Biochemist: The target is an MmcQ-like protein from Bacteroidota: MYIERLREYCLSLPHVLESFPFDETTLVFKVGGKIFALIGLEHSPGYICLKCDPDEAIRLREHYSAVEAAYHMNKTHWNGITLGRDMPLEEVKRWVKHSYDLVYSRLSKQARQALIDNTTTQ

The starting nanobody, numbered sequentially along its chain, is: EVQLVESGGGLVQPGGSLTLSCAASGFTVRDNPTAWYRQAPGKKRELVAGVTYDGRTHYMDSVKGRFTISRDNAKNSVYLQMNSLRAEDTAVYYCAALIAGEEMQIYWGQGTLVTVSS

The two are predicted to dock like this:
């Protein structure tokens, strides 16, 4: 339930594409060819990796038992969130948006323009 | 610079075996998820086998029991042992890695052709 609602939210953001790059249980979401969210479907109860401002990432890990440094990833920039613990789904969505915004803001002008052009030709 | 170089492809008869190798540079296979994909003519690229960061493995159903993915951390390499090969295993096989620096990206090798034919 949480995973489907979270997947729907990720896809609701502009220009988002989903894929399964490594197995049928690792779902990634991209904007402009860059990954902003990774969902581990085989984890119970569910797990999402998100890019986060380094200072906010530390505060979240200290405040929520659900939040930890993303395993084997750049822990300065990436948090892992275990779903169904102490972070409500609506707050998880806010951090999805935060990750999306961080990734989108680092796209080149050409990459952003290509997304705009592709939308008008869909 | 991240590079993935596949080798070991070739022509083999049905029921035969091959070992594919992927030499990695610019990152460590110990710390980054890796996978083998394949693409047959006219088909979409599909995931064959993967290794997560903690060493857990995953296989597509049609290759379970026949293929084994492994890694050698000392040689910084990933392998695909393919046994009991079938004609439907014919494809170009690609090594891939998920590398999570400041940005998370998937890197691809150039592929190695496996042909299973009598």
């Amino acid at each position: 339930m949480y995973i489907e609602r979270l997947r729907e939210y990720c896809l609701s953001l502009p220009h988002v594409l989903e894929s399964f790059p490594f197995d049928e249980t690792t779902l990634v979401f991209k904007v402009g060819g860059k990954i902003f969210a990774l969902i581990g479907l085989e984890h119970s109860p569910g797990y999402i990796c998100l890019k986060c401002d380094p200072d906010e990432a530390i505060r979240l890990r200290e405040h929520y038992s659900a939040v930890e440094a993303a395993y084997h990833m750049n822990k300065t920039h990436w948090n892992g969130i275990t779903l169904g613990r102490d972070m409500p789904l609506e707050e998880v969505k806010r951090w999805v948006k935060h990750s999306y915004d961080l990734v989108y803001s680092r796209l080149s002008k050409q990459a952003r323009q290509a997304l705009i052009d592709n939308t008008t030709t869909q | 610079e991240v590079q993935l170089v596949e080798s070991g492809g070739g022509l083999v008869q049905p029921g035969g075996s091959l070992t594919l190798s992927c030499a990695a540079s610019g990152f460590t296979v110990r710390d980054n998820p890796t996978a083998w994909y394949r693409q047959a003519p006219g088909k979409k690229r599909e995931l064959v086998a993967g290794v997560t960061y903690d060493g857990r493995t995953h296989y597509m159903d049609s290759v379970k029991g026949r293929f084994t993915i492994s890694r050698d951390n000392a040689k910084n390499s990933v392998y695909l042992q393919m046994n009991s090969l079938r004609a439907e295993d014919t494809a170009v096989y690609y090594c891939a890695a998920l590398i999570a620096g400041e940005e998370m990206q998937i890197y691809w090798g150039q592929g190695t052709l496996v042909t299973v034919s009598s």

Structural biologist: Every structure, and every gain, loss or lack of change, is computed rather than measured.

Biochemist: The first candidate changes binder Ala97 to Val and Met104 to Ser in CDR3. Ala97 grazes target Phe22, while Met104 nestles against target Ile35, Leu38, Met73 and Trp78. What happens?

Structural biologist: It is a poorer predicted binder, with no reliable pose. Serine probably leaves that hydrophobic pocket unfilled, though either substitution could be responsible.

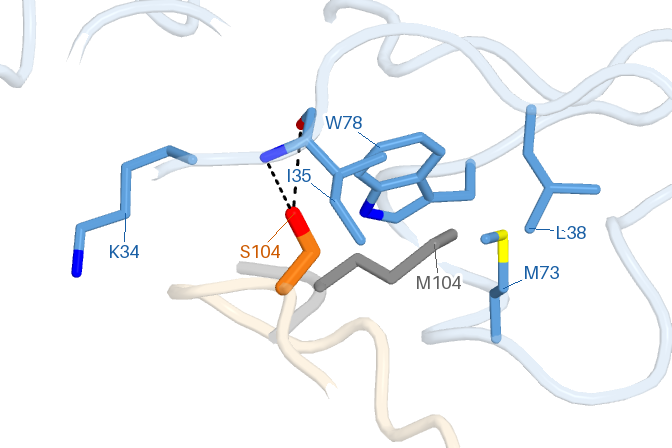
Met104 to Ser, with the old side chain gray, the new orange, and target Lys34, Ile35, Leu38, Met73 and Trp78 blue. The close-ups each come from a single predicted structure, whose polar contacts are dashed; the text counts only contacts that most of the models share.

Biochemist: What about Thr34 to Val in CDR1, where threonine just brushes target Phe22?

Structural biologist: Predicted binding is essentially unchanged, so the parent sequence stays. The similarly sized valine makes the same marginal contact.

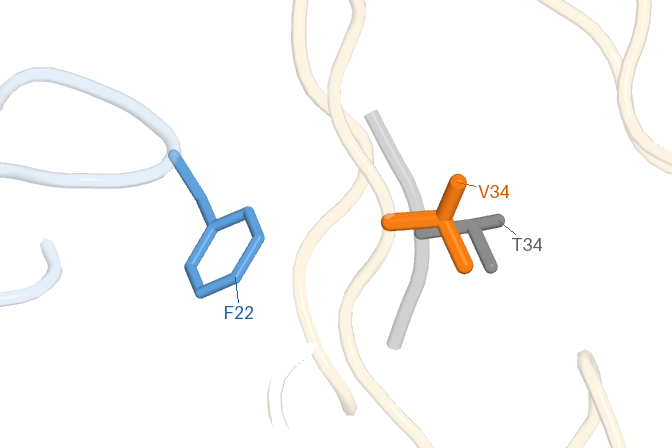
Thr34 to Val beside target Phe22.

Biochemist: And Met104 to Ile alone, in the target's hydrophobic pocket?

Structural biologist: That is predicted to impair binding, and the pose becomes uncertain. Hydrophobicity seems insufficient: the pocket may need methionine's reach and flexibility.

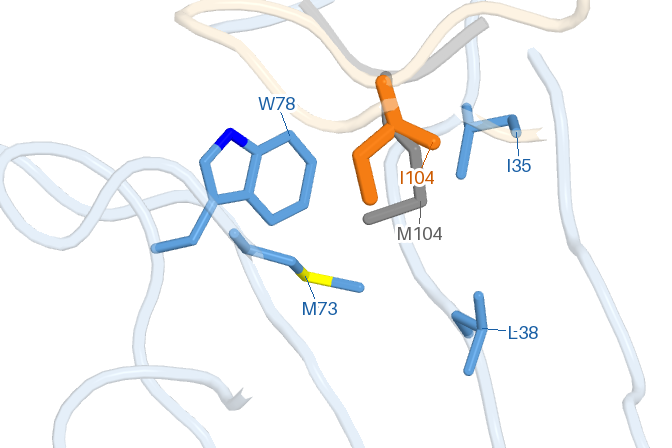
Met104 to Ile among target Ile35, Leu38, Met73 and Trp78.

Biochemist: In CDR2, Tyr53 rests against target Tyr71 and His72. How does Tyr53 to His fare?

Structural biologist: It is predicted to be neutral and is not kept. Histidine touches the same residues, suggesting that either ring serves.

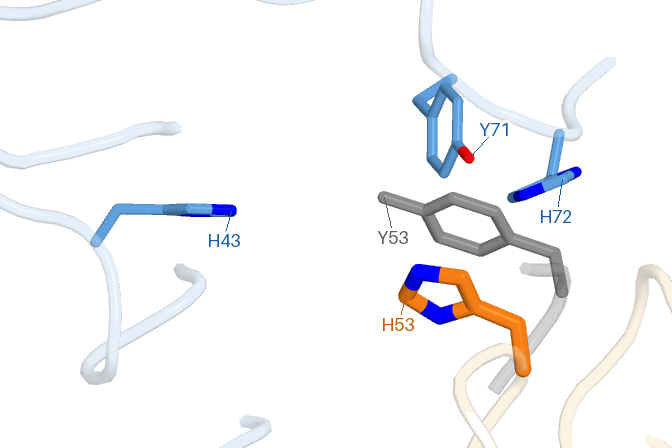
Tyr53 to His near target His43, Tyr71 and His72.

Biochemist: What of Leu98 to Val in CDR3, where leucine leans on target Phe22?

Structural biologist: The candidate is a poorer predicted binder and cannot be placed confidently. Valine may be too short to reach the ring.

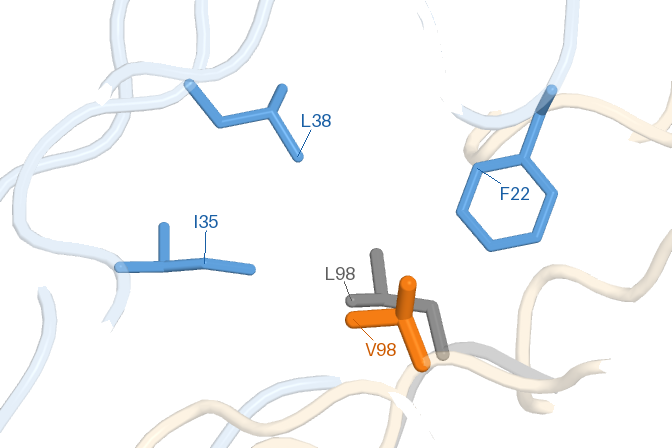
Leu98 to Val near target Phe22, Ile35 and Leu38.

Biochemist: Glu103 in CDR3 lies against target Lys34 and forms a salt bridge with it. What does Glu103 to Asp do?

Structural biologist: It is predicted to improve binding greatly, giving a new parent sequence. Asp103 forms salt bridges with target Lys34, Lys51 and Arg106. The shorter side chain apparently holds the same negative charge more centrally within this basic cluster.

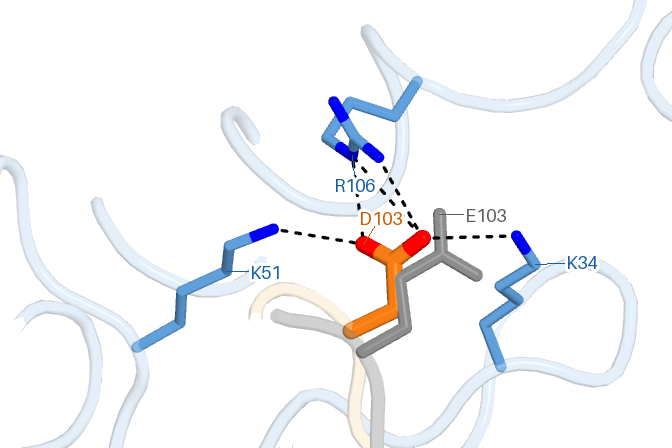
Glu103 to Asp among target Lys34, Lys51 and Arg106.

Biochemist: Next come Arg56 to Tyr and Asp103 to Pro. Arg56 in CDR2 pairs with target Glu42, and Asp103 with that basic cluster.

Structural biologist: This is a far poorer predicted binder, lacking a dependable pose. Both substitutions remove complementary charges, and proline may also distort the loop, but their effects cannot be separated.

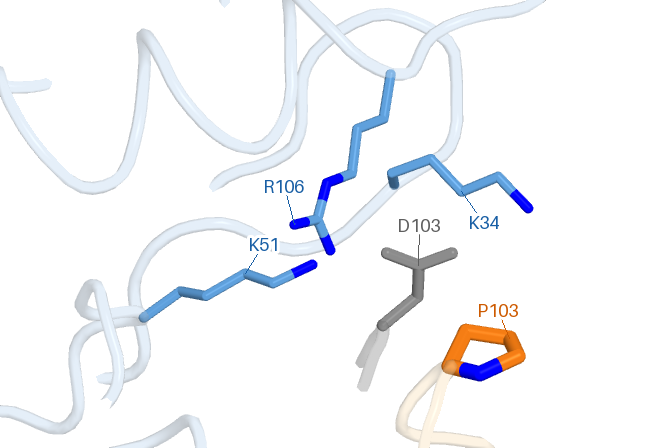
Asp103 to Pro near target Lys34, Lys51 and Arg106.

Biochemist: How about Arg56 to Lys, at that salt bridge to target Glu42?

Structural biologist: A better predicted binder results, and it becomes the parent sequence. Lys56 keeps the bridge, and binder Gln105 now touches target Lys34. Lysine may let the nanobody settle more comfortably, though the local contacts don't explain the gain.

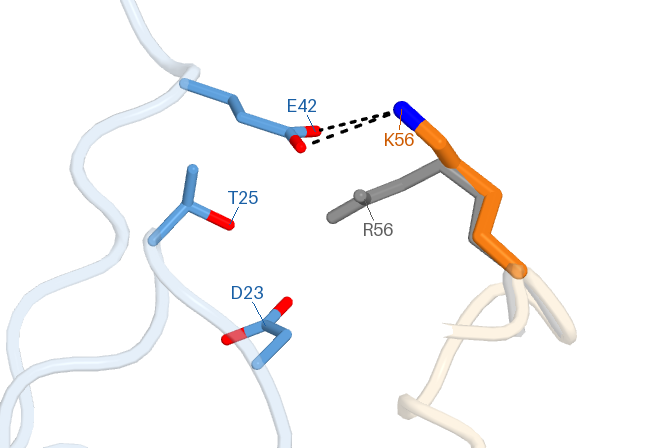
Arg56 to Lys near target Asp23, Thr25 and Glu42.

Biochemist: Now take Thr52 to Asn in CDR2 with Gly101 to Asp in CDR3. Thr52 touches target Asp23, and the Gly101 backbone hydrogen-bonds to target Trp78.

Structural biologist: Together they are predicted to improve binding, and both carry forward. Asn52 hydrogen-bonds to target Asp23 and Thr26, Asp101 retains the backbone bond, and binder Leu98 gains contact with target Ile35. The amide plausibly suits that polar patch, but neither substitution can be credited alone.

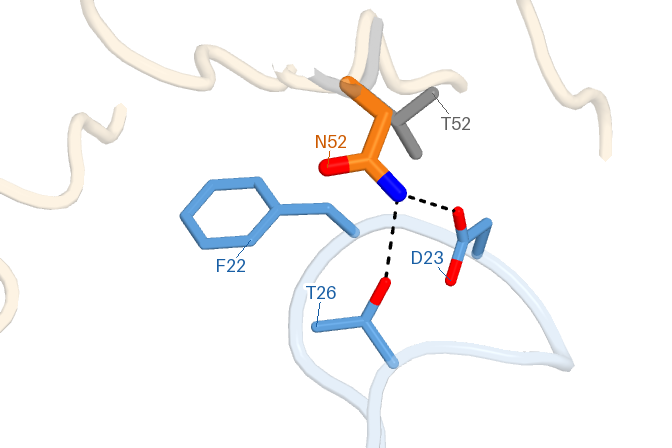
Thr52 to Asn beside target Phe22, Asp23 and Thr26.

Biochemist: What about Pro33 to Phe with Ala100 to Ser? Pro33 in CDR1 sits against target Phe22. Ala100 in CDR3 touches target Met73 and shares a backbone hydrogen bond with target Asn74.

Structural biologist: The pair is predicted to impair binding severely, and no trustworthy pose emerges. Added bulk at either position could disturb a close fit.

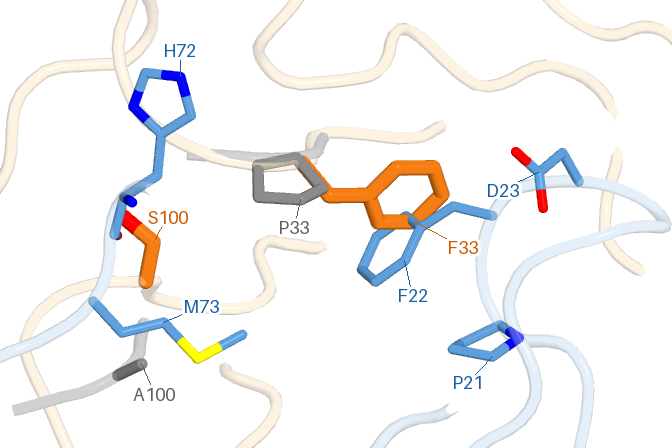
Ala100 to Ser and Pro33 to Phe, laid onto the parent sequence's pose, near target Pro21, Phe22, Asp23, His72 and Met73.

Biochemist: And Leu98 to Met, now that leucine contacts target Phe22 and Ile35?

Structural biologist: Predicted binding holds about level, so leucine stays. Methionine also reaches target Leu38, but binder Met104 loses that contact, so the changes may cancel.

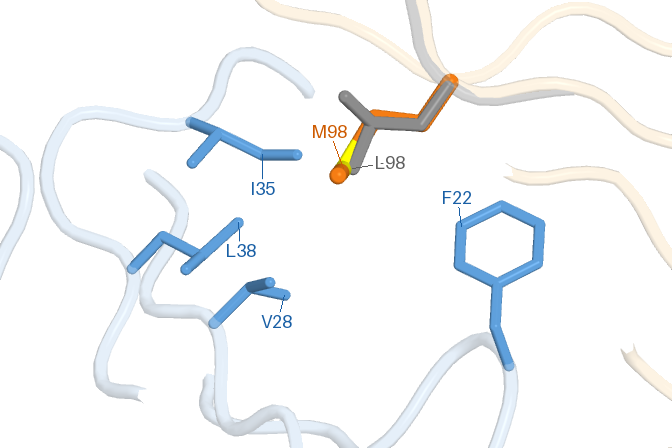
Leu98 to Met among target Phe22, Val28, Ile35 and Leu38.

Biochemist: Suppose Pro33 to Phe, beside target Phe22, comes with His58 to Asn in CDR2, where histidine lies against target Asp23 and Glu24?

Structural biologist: That makes a much poorer predicted binder. Neither new residue holds a steady contact, the pose shifts, and binder Asn52 loses its hydrogen bonds. Either substitution might unseat this side of the interface.

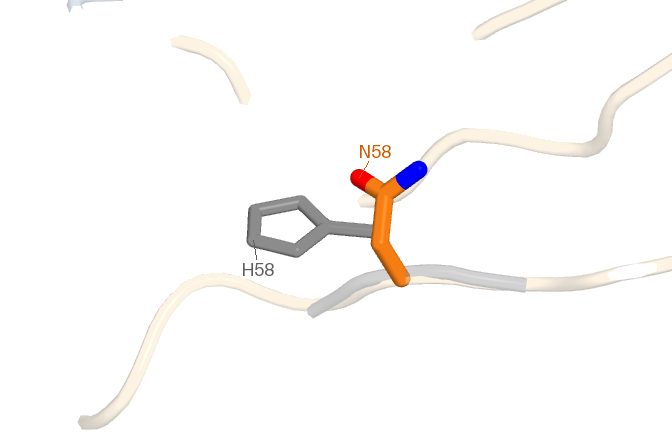
His58 to Asn, with the old binder laid onto the new pose and no target residue close enough to draw.

Biochemist: What does Ala100 to Ser do alone, where alanine meets target Met73 and Asn74?

Structural biologist: It is predicted to impair binding. Serine still touches Met73, but the backbone bond to Asn74 disappears, as does binder Lys56's salt bridge. The hydroxyl may nudge the loop out of register.

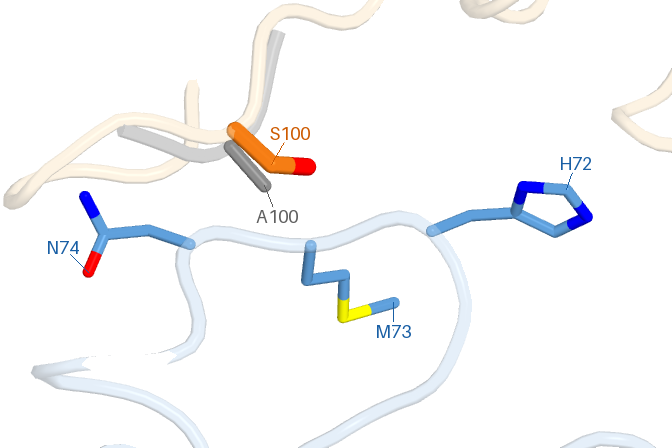
Ala100 to Ser beside target His72, Met73 and Asn74.

Biochemist: And Ala100 to Ser combined with Asn52 to Arg, replacing the asparagine bonded to target Asp23 and Thr26?

Structural biologist: This candidate is a far poorer predicted binder than the parent sequence. Arg52 forms salt bridges with target Asp23 and Glu42 but gives up asparagine's hydrogen bonds, and Ser100 again lacks its backbone bond. Since serine alone costs less, the bulky arginine probably adds harm despite its complementary charge.

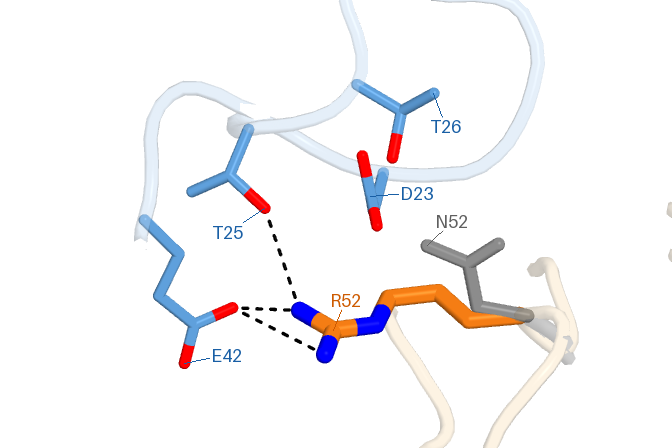
Asn52 to Arg near target Asp23, Thr25, Thr26 and Glu42.

Biochemist: How does Pro33 to Phe fare by itself, at the contact with target Phe22?

Structural biologist: It is predicted to impair binding sharply. Phe33 finds no stable partner, and binder Leu47, Tyr53 and His58 lose contact with target Pro21, Met73 and Glu24, respectively. Proline's compact, rigid ring probably helps seat the nanobody, and losing it could account for both earlier pairings with Phe33.

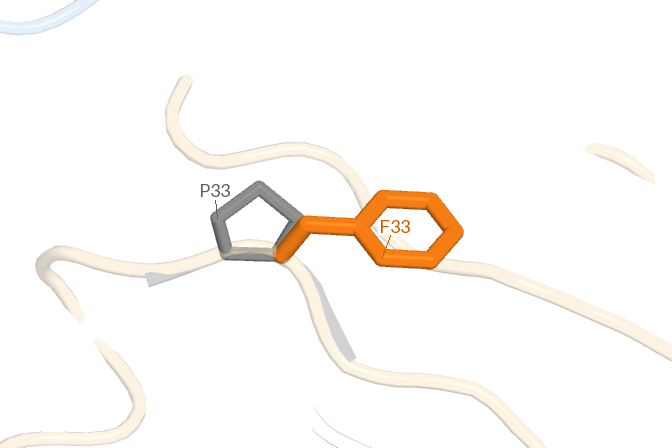
Pro33 to Phe, with the old binder laid onto the new pose and no target residue near enough to show.

Biochemist: What about Asp101 to Arg with Met104 to Leu? The Asp101 backbone bonds to target Trp78, while Met104 fills its pocket and shares a backbone bond with target Ile35.

Structural biologist: The result is a much poorer predicted binder. Arg101 only skims target Asn74 and Trp78. Leu104 stays in the pocket but misses target Leu38 and the backbone bond, and binder Ala100 loses its backbone bond too. Leucine's branching or a positive charge near the basic cluster might displace CDR3.

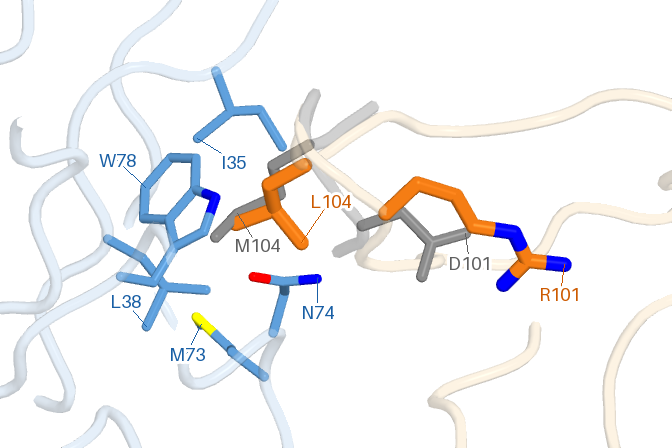
Met104 to Leu and Asp101 to Arg near target Ile35, Leu38, Met73, Asn74 and Trp78.

Biochemist: Which design comes out best overall?

Structural biologist: The one carrying Thr52 to Asn, Arg56 to Lys, Gly101 to Asp and Glu103 to Asp. It is a far better predicted binder than the start, with a confidently modelled interface: EVQLVESGGGLVQPGGSLTLSCAASGFTVRDNPTAWYRQAPGKKRELVAGVNYDGKTHYMDSVKGRFTISRDNAKNSVYLQMNSLRAEDTAVYYCAALIADEDMQIYWGQGTLVTVSS

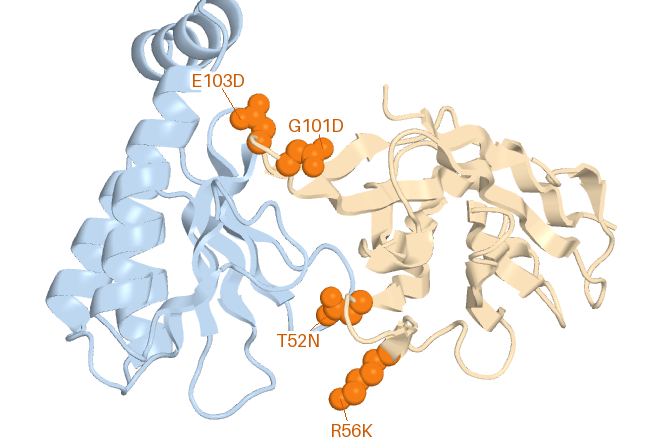
The final complex, with the target pale blue, the binder pale orange and side chains that differ from the start as orange spheres.

Biochemist: So what does this target want from a binder?

Structural biologist: The predictions favor an acidic CDR3 facing target Lys34, Lys51 and Arg106, especially the short Asp103, alongside Glu102. They favor flexible Met104 in the hydrophobic pocket, with binder Ala100 and Asp101 making backbone bonds to target Asn74 and Trp78.

Around target Phe22, they favor compact Pro33 and leucine or methionine at binder position 98, while framework Tyr37 and Leu47 engage target Pro21. In CDR2, they favor Lys56 opposite target Glu42, and Asn52, whose benefit appears together with Asp101. Binder positions 34 and 53 tolerate the conservative substitutions tried.

They disfavor phenylalanine at binder position 33, shorter branched side chains at 98 or 104, serine at 100, removing the charges at 56 and 103 together, and probably arginine at 52.